The surface this binder covers, on the perlucin-like protein from the oyster Saccostrea, mixes greasy and charged ground. Aromatic and aliphatic side chains form its middle, arginines lie on one side, and a lysine-bearing loop and an acidic residue lie towards other edges. The binder is a 92-residue minibinder that meets this surface with two of its helices. Every structure and every outcome below is computed; no binding has been measured.

Target sequence: MAKKEILTPCTGRWAPGQGGFHKIVEMDRLTCGRGWVVYNGSCYYFSTSAAVFKDAMVTCHGLGANMLELQNAEEEIWIDLQCRIRGYRYGVWLGVSDHQYEGKFISISNARSLSYSNWMKGEPNNFRGKEDCTLYWFLHRGWNDTACNGKINYVCKKGK

Starting design: MEELVKRAKELEKKLLERMAEVVEEEEDEDKRDQFDLIFDQFMKAVKKGDAEIIIELAESSEFMAEDFGIEDEEAKKLLEEIAEVVEKIKAQ

Co-folded model of the target and the binder:
């Protein structure tokens, strides 16, 4: 009857008491899967290596997810912290592109206008052709368009 | 205070350019391409940066030198000079 055997939520230890705590923890793990982090109704996979933009996109799709698309400032702050804790040093790719229409950056996953953006001052610039890819830059806490051929860490995101 | 930030920007520009010279001697094209991506972003920070950005840029430049294996003595000296100016900026 009592939940006395549930000592710390951080351990995730199986608790034979109510079963409800154990079930909640197991459902979160089973929903996102091993190696994924749950945040605010979504699952995130943080890369263990850097990749060029295309390879990062392919990897995320192979995992049943999309490359990270930030929905709001709260998610961005959380992502920034998670990346820094993992030792990412420069930035992460974002699933935002102007490939379809030069100079018009849209969500890659659904080809729609962005509901949230955090471009660095003066970005994206209108110099067409060379900077089609987007990253979140830790130094600026903001977005920049850049060449697609660098190797940068990435985050895959999917719904639970 | 503007004088300290201007000095830090001058030193950062010199550092980035010196590291670019060292990396240019590398035969590894992937390493050069990677350096160029980061170099472009760091130069943008030099041009647009205020005190807060310059302080973080100094730390990020140490990461860059480490990540690209920069052992060049001129680059090391510039990193030390930048650290000294940044400490003065922080003391404001």
């Amino acid at each position: 009857m009592a939940k006395k055997e549930i000592l710390t939520p951080c351990t995730g230890r199986w608790a034979p008491g109510q079963g409800g705590f154990h079930k909640i923890v197991e459902m979160d793990r089973l929903t996102c899967g091993r190696g994924w982090v749950v945040y605010n109704g979504s699952c995130y996979y943080f890369s263990t290596s850097a990749a060029v933009f295309k390879d990062a996109m392919v990897t995320c799709h192979g995992l049943g997810a999309n490359m990270l698309e930030l929905q709001n400032a709260e998610e961005e702050i959380w992502i920034d912290l998670q990346c820094r804790i993992r030792g990412y040093r420069y930035g992460v790719w974002l699933g935002v592109s102007d490939h379809q229409y030069e100079g018009k950056f849209i969500s890659i996953s659904n080809a729609r206008s962005l509901s949230y953006s955090n471009w660095m001052k003066g970005e994206p610039n209108n110099f067409r052709g060379k900077e089609d890819c987007t990253l979140y830059w830790f130094l600026h806490r903001g977005w920049n368009d850049t060449a697609c051929n660098g190797k940068i860490n990435y985050v895959c995101k999917k719904g639970k | 205070m503007e004088e300290l930030v201007k000095r830090a920007k001058e030193l950062e520009k010199k550092l980035l350019e010196r590291m670019a010279e060292v990396v240019e001697e590398e035969e590894d094209e992937d390493k050069r391409d990677q350096f160029d991506l980061i170099f472009d972003q760091f130069m943008k920070a030099v041009k647009k940066g205020d005190a807060e950005i310059i302080i973080e840029l100094a730390e990020s430049s140490e990461f860059m030198a480490e990540d690209f294996g920069i052992e060049d003595e001129e680059a090391k000296k510039l990193l030390e000079e930048i650290a000294e100016v940044v400490e003065k900026i922080k003391a404001q």

In the starting design, helix 2 of the binder supplies Q34, I38, Q41, F42, K44 and A45. Q34 reaches the target's K151, I38 and F42 lie against Y90, and F42 also covers W137 and L139. Q41 touches W137 and hydrogen-bonds to N144, while K44 forms a salt bridge with E123. Helix 3 supplies E56, which pairs with the target's R84 and R141; L57, which rests on L139; and F63, E66 and D67, which gather around R89. Each trial below mutates the working design, meaning the best design so far.

## Trial 1: Q41→L + K77→E

Computed binding goes down sharply, and the working design stays as it is. Q41, in helix 2, touches the target's W137 and hydrogen-bonds to N144. L41 lies against Y90 and W137 instead, and the bond to N144 is gone. K77, in helix 4, has no steady target contact before or after. The whole pose shifts: F42 leaves Y90 and L139, and E56 loses its salt bridge with R84, while new contacts form at the target's R128 and N149. A likely factor is that leucine's nonpolar side chain cannot hydrogen-bond to N144.

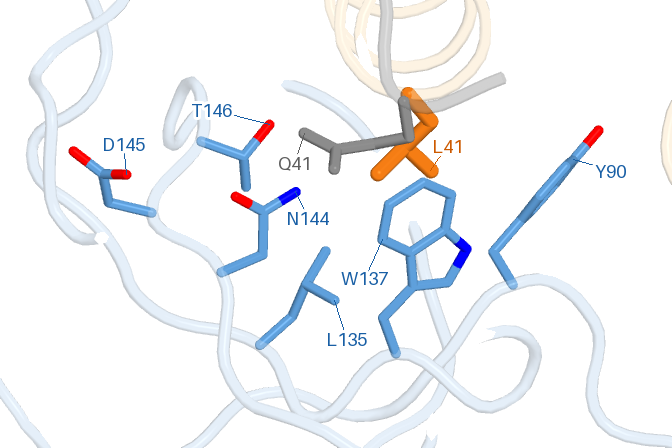
Q41→L near the target's Y90, W137 and N144, with the old side chain in gray, the new one in orange and the target's residues in blue. Dashes in these pictures mark polar contacts in a single prediction; some don't hold up in repeat predictions, and the text doesn't count them.

## Trial 2: F42→V + F63→E

This pair is strongly disfavored by the calculation and is not kept. F42, in helix 2, spans the target's Y90, W137 and L139; V42 holds none of them steadily. In helix 3, F63 rests on the target's R89, and E63 still does. Valine is much smaller than phenylalanine and has no ring, which probably explains the contacts lost at position 42. How much each mutation contributes to the drop remains open.

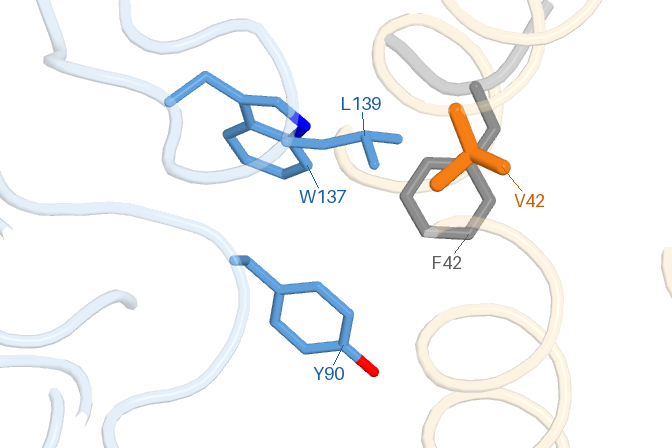
F42→V beside the target's Y90, W137 and L139.

## Trial 3: Q34→Y + F63→W

The pair is predicted to bind far worse, so Q34 and F63 both remain. Q34 sits in helix 2, where its side chain hydrogen-bonds to the backbone of the target's K151 and lies against that residue. F63, in helix 3, covers R89. The model finds no placement it trusts for the variant, so its new contacts cannot be read. Both replacements are bulkier than what they replace, and the added size may be hard to fit.

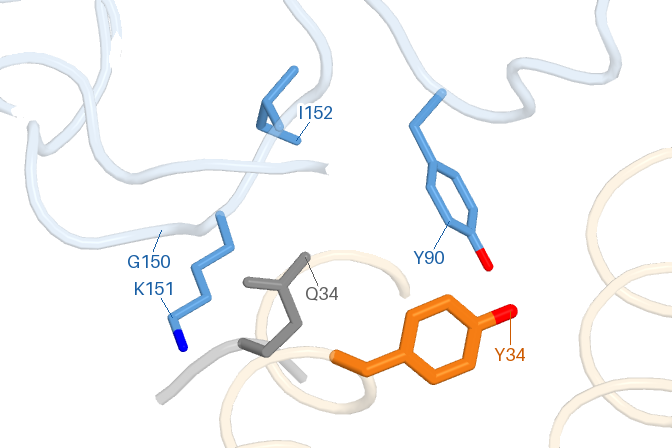
Q34→Y, laid onto the earlier design's pose, near the target's Y90, G150, K151 and I152.

## Trial 4: I38→E + K44→E + L57→V

Together these mutations are expected to reduce affinity greatly, and none is carried forward. I38 lies against the target's Y90, K44 pairs with E123, and L57, in helix 3, rests on L139. With all three changed, the predicted pose is no longer reliable. The plainest problem is charge: E44 would set a negative side chain where a positive one had met the target's negative E123. I38→E also puts a charge at a nonpolar contact, and the trial cannot separate the two.

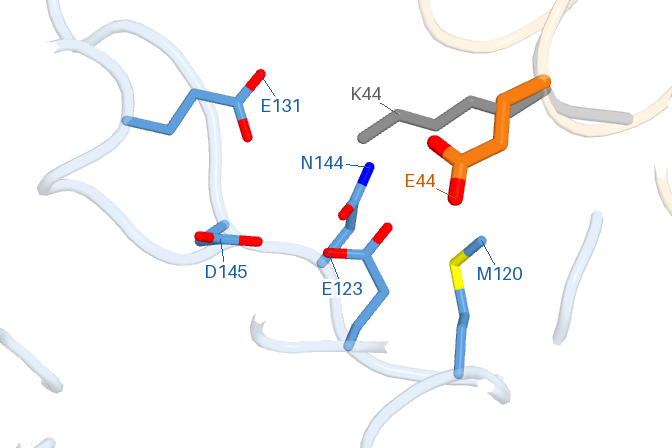
K44→E, laid onto the earlier design's pose, near the target's M120, E123 and N144.

## Trial 5: Q41→M + E66→D

Computed binding again falls by a large margin, leaving the working design unchanged. M41 rests on the target's Y90 and W137 but, unlike Q41, makes no hydrogen bond to N144. In helix 3, E66 forms a salt bridge with R89, whereas D66 has no steady contact. Elsewhere, K44 gains a salt bridge with the target's D145, F42 leaves L139, and E56 loses R84. Aspartate carries the same charge as glutamate on a shorter side chain, so it may simply fall short of R89.

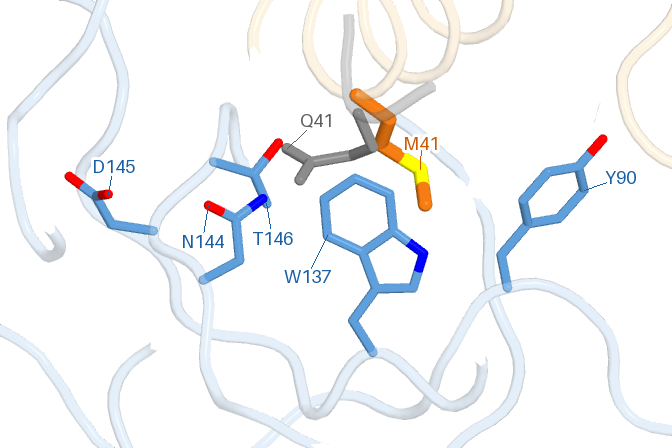
Q41→M near the target's Y90, W137, N144 and D145.

## Trial 6: A45→G + F63→L

The calculation strongly disfavors this combination, and both original residues stay. A45, in helix 2, sits against the target's L139; G45, with no side chain beyond a hydrogen, only grazes L139 and H140. L63 still covers R89, as F63 does. D33 gains contact with the target's N149, including a hydrogen bond, but E66 loses its salt bridge with R89. That lost charge pairing may contribute, though the contacts do not fully account for so large a drop.

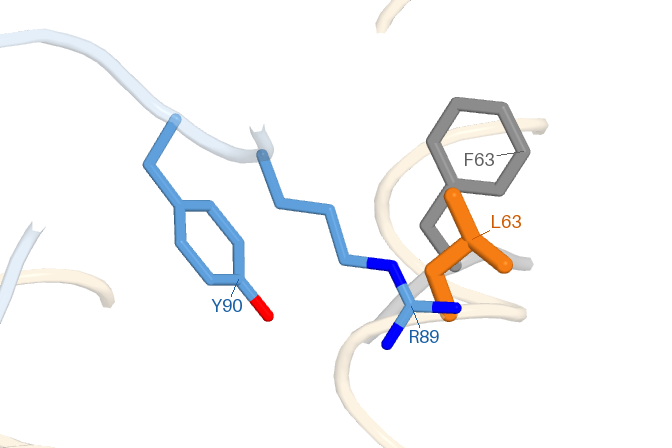
F63→L near the target's R89 and Y90.

## Trial 7: E12→A + Q34→T + S60→I

This trio is expected to enhance affinity, and all three mutations enter the working design. E12, in helix 1, has no steady target contact, and neither does A12. T34 keeps the side-chain hydrogen bond to the backbone of K151 but no longer lies against that residue. S60, in helix 3, touches nothing steadily, whereas I60 rests on the target's Y90 and L139. Nearby, D30 gains contact and a salt bridge with K151, D33 gains a hydrogen bond to N149, and F42 leaves Y90. A nonpolar isoleucine beside Y90 and L139 plausibly helps, but no variant isolates it from its partners.

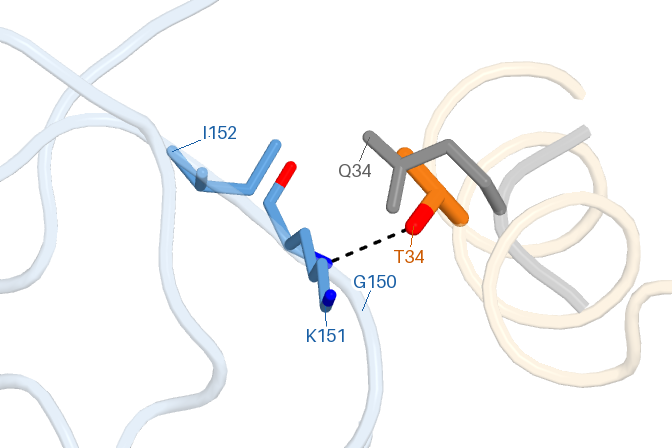
Q34→T near the target's G150, K151 and I152.

## Trial 8: L37→F + I53→W + M64→F

Predicted binding is far worse, and the trial 7 design remains the working design. L37, in helix 2, lies among the target's L135, W137 and I152. I53, in helix 3, just grazes L139. M64 covers Y90 and also hydrogen-bonds to it through its own backbone. The variant has no dependable pose, so the fate of these contacts is unknown. Three larger aromatic side chains arrive at once, and their combined bulk may be too much to accommodate.

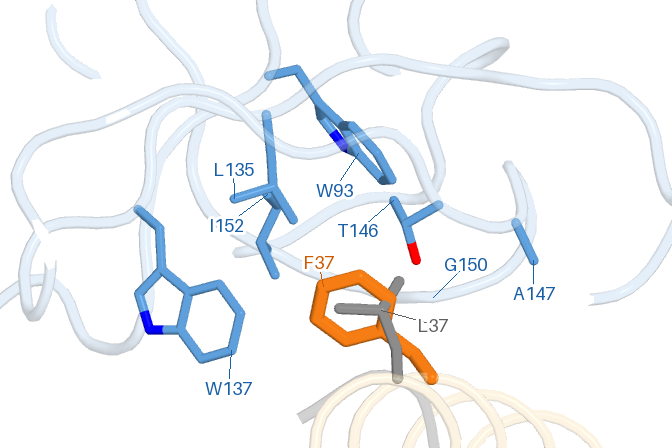
L37→F near the target's W93, L135, W137 and I152.

## Trial 9: T34→Y + Q41→H + K44→H

This set is expected to reduce affinity by a large amount and is set aside. In the working design, T34 hydrogen-bonds to the backbone of K151. Q41 touches W137 and N144, with a side-chain hydrogen bond to N144 and a backbone one to H140. K44 pairs with E123 and also hydrogen-bonds to N144. The model cannot place the variant with confidence. Histidine is mostly uncharged near neutral pH, so H44 would probably be a weaker partner for the target's E123 than lysine is.

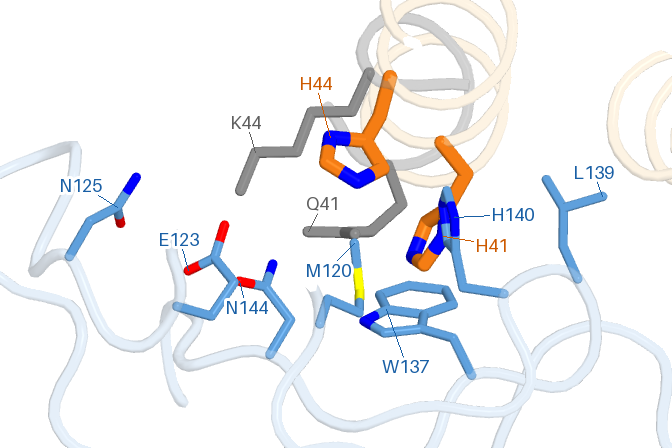
Q41→H + K44→H, laid onto the earlier design's pose, near the target's E123, W137, H140 and N144.

## Trial 10: D30→N + I53→L

The calculation puts this pair far below the working design, which keeps D30 and I53. D30, in helix 2, rests against the target's K151 and forms a salt bridge with it. I53 makes only slight contact with L139. No trustworthy pose emerges for the variant. Asparagine is close to aspartate in size but carries no charge, so it cannot form a salt bridge with K151, and that is the likelier weakness. The effect of I53→L is not known separately.

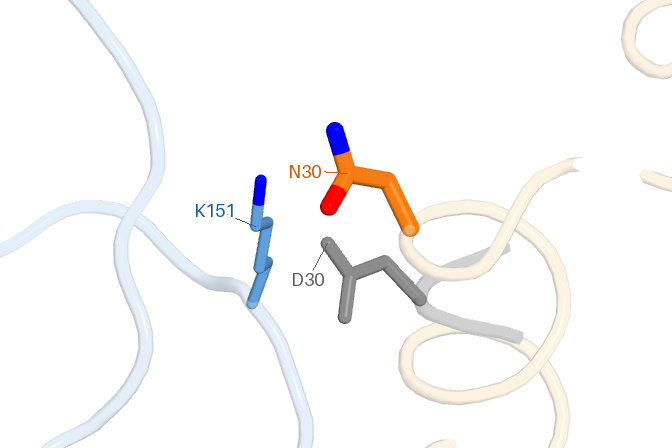
D30→N near the target's K151.

## Trial 11: D30→E + L37→F

Computed binding goes down, though not drastically, and neither mutation is kept. E30 retains the salt bridge with the target's K151 but no longer lies against it. F37 covers more than L37 does, reaching W93, L135, W137, T146, G150 and I152. F42 returns to Y90, while M64 loses its backbone hydrogen bond to Y90. The contacts do not clearly explain the result: F37 touches more of the target, yet the design is predicted to be weaker.

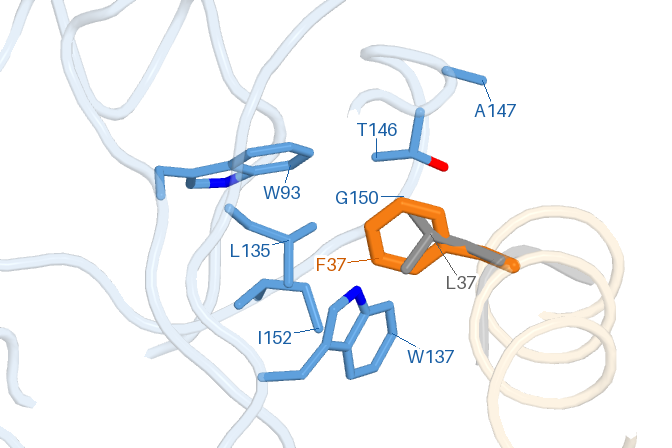
L37→F near the target's W93, L135, W137, T146 and I152.

## Trial 12: A45→P + E66→H

A large loss of affinity is predicted here, and both mutations are dropped. A45 sits against the target's L139 from within helix 2, and E66 holds R89 by a salt bridge from helix 3. The variant's position on the target is too uncertain to interpret. Proline commonly disrupts helices, so P45 may disturb the helix that carries many of the contacts. E66→H also removes a negative charge that faces R89, and the two effects cannot be told apart.

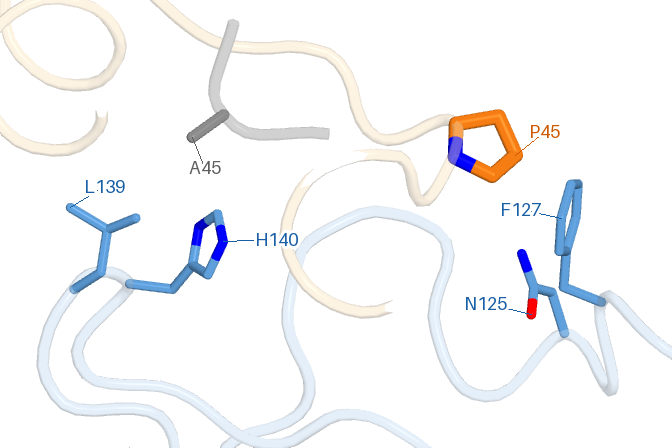
A45→P, laid onto the earlier design's pose, near the target's N125, F127, L139 and H140.

## Trial 13: T34→N + L37→F

This variant is predicted to bind worse, by a moderate margin, and the working design does not change. N34 keeps the hydrogen bond to the backbone of K151 and also lies against that residue. F37 touches W93, L135, T146, G150 and I152, but no longer W137. Away from the mutations, D30 loses its contact and salt bridge with K151, and D33 loses its hydrogen bond to N149. The lost charge pairing at K151 is a reasonable suspect.

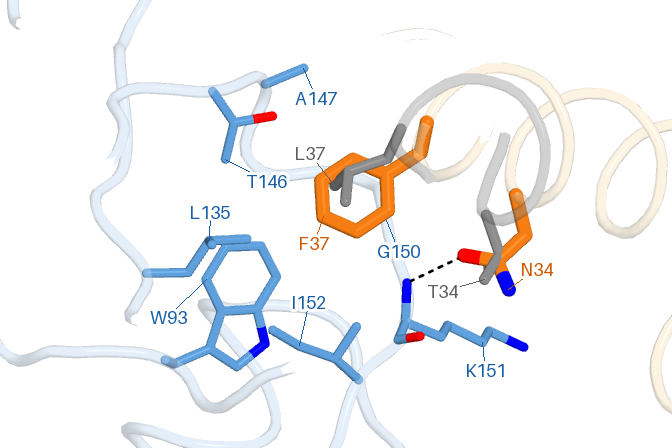
T34→N + L37→F near the target's W93, L135, K151 and I152.

## Trial 14: T34→V + I38→L + I53→Q

The combination is strongly disfavored by the calculation, so T34, I38 and I53 stay. T34 hydrogen-bonds to the backbone of K151, I38 rests on the target's Y90 and W137, and I53 grazes L139. The predicted complex is too uncertain to show what replaces these contacts. Valine resembles threonine in shape but lacks the hydroxyl group, so V34 cannot make the side-chain hydrogen bond at K151. That may matter, although the other two mutations could matter as well.

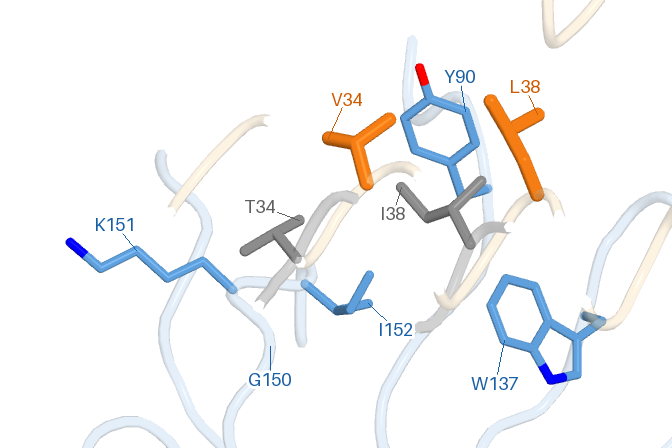
T34→V + I38→L, laid onto the earlier design's pose, near the target's Y90, W137 and K151.

## Trial 15: F42→Q + A45→G

Computed binding goes up, and both mutations join the working design. F42 touched three target residues in the starting design, but it has had no steady contact in the working design since trial 7. Q42 grazes L139. A45 rests on L139, and G45 only skims L139 and H140. Replacing an idle phenylalanine probably costs little at the interface, but these slight contacts do not explain the gain. Credit belongs to the pair, since neither mutation is tested alone.

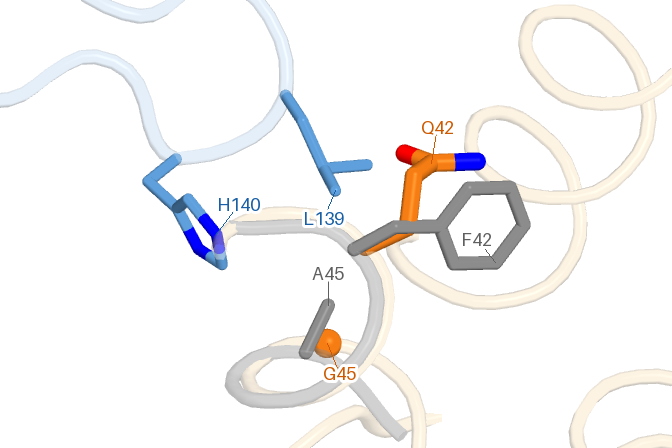
F42→Q + A45→G near the target's L139 and H140.

## Trial 16: L37→R + D67→T

The calculation predicts much weaker binding, and the trial 15 design stays in place. L37 lies among the target's L135, W137 and I152. D67, in helix 3, touches R89, forms a salt bridge with it and hydrogen-bonds to Y90. The model offers no pose firm enough to read. Arginine brings a positive charge into a largely nonpolar setting, which is a likely difficulty. D67→T also gives up the negative charge facing R89.

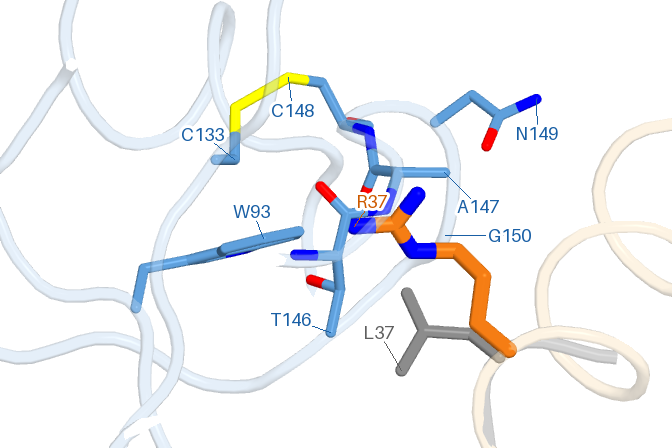
L37→R, laid onto the earlier design's pose, near the target's W93, T146, N149 and G150.

## Trial 17: E56→R + L57→D + F63→D

This triple is expected to reduce affinity, by a clear but not extreme margin, and is not adopted. E56 pairs with the target's R84 and R141; R56 sits close to the same two arginines while still touching L139. L57 rests on L139, which D57 only grazes. F63 covers R89 and Y90 and makes a backbone hydrogen bond to Y90; D63 gives up Y90 but forms a salt bridge with R89. L37 gains W93 and G150, and Q41 loses its backbone bond to H140. Repulsion between R56 and the target's arginines is the simplest partial explanation.

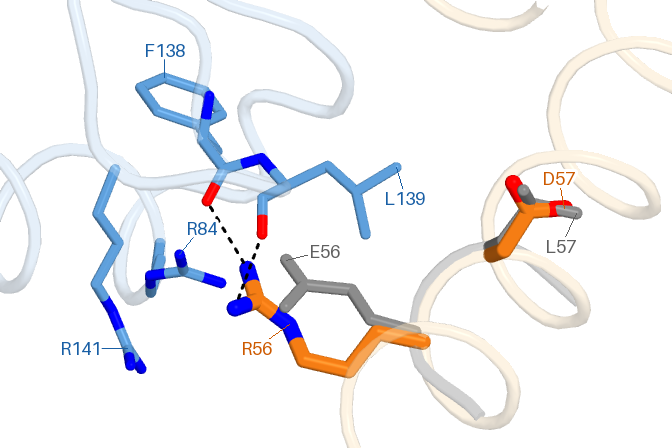
E56→R + L57→D near the target's R84, L139 and R141.

## Trial 18: L37→I + Q41→F + Q42→M

Affinity is predicted to fall steeply, and all three residues revert. L37 contacts the target's L135, W137 and I152. Q41 touches W137 and N144, with hydrogen bonds to N144 and, through its backbone, to H140. Q42 only grazes L139. The variant's pose cannot be relied on. Phenylalanine has no polar group in its side chain to replace glutamine's hydrogen bond to N144, which may be part of the problem.

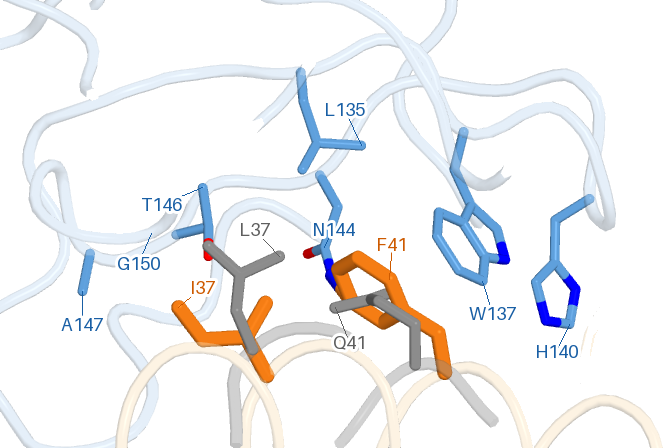
L37→I + Q41→F near the target's L135, W137, H140 and N144.

## What this target wants from a binder

The best design overall is the one from trial 15. It carries E12→A, Q34→T, F42→Q, A45→G and S60→I, and is predicted to bind far better than the starting design.

Final design: MEELVKRAKELAKKLLERMAEVVEEEEDEDKRDTFDLIFDQQMKGVKKGDAEIIIELAEISEFMAEDFGIEDEEAKKLLEEIAEVVEKIKAQ

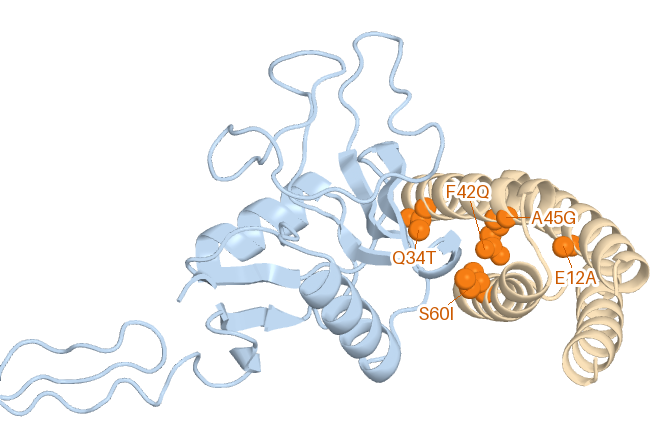
The whole final complex, with the target in pale blue, the binder in pale orange and the side chains that differ from the start as orange spheres.

The predictions favor matching charge at the edges of this surface. Acidic residues suit positions 56, 66 and 67, facing the target's R84, R141 and R89, and position 30, facing K151. Lysine suits position 44, facing E123. Changes that remove or reverse these charges appear only in losing combinations. Keeping the charge is not always enough: E66→D and D30→E lose too, each alongside another mutation.

In the middle, the predictions favor nonpolar side chains of the right size. L37, I38, L57 and I60 lie against the target's aromatic and aliphatic residues. At position 37, phenylalanine, isoleucine and arginine all appear in losing sets, and phenylalanine loses even when it touches more of the target. F63 also outlasts every replacement tried, though never in isolation.

Two positions call for polar side chains. Glutamine at 41 bonds to N144, and leucine, methionine, histidine and phenylalanine all fare worse in their combinations. Small threonine at 34 bonds to the backbone of K151; tyrosine, valine and asparagine there belong to losing sets.

Positions 42 and 45 need little bulk in the final pose, where glutamine and glycine are favored as a pair. What to avoid, then, is like charge near the arginines or E123, charge in the nonpolar center, proline within helix 2, and added bulk taken as a gain in itself. Most mutations were tested together, so these lessons are firmer as patterns than as verdicts on single residues.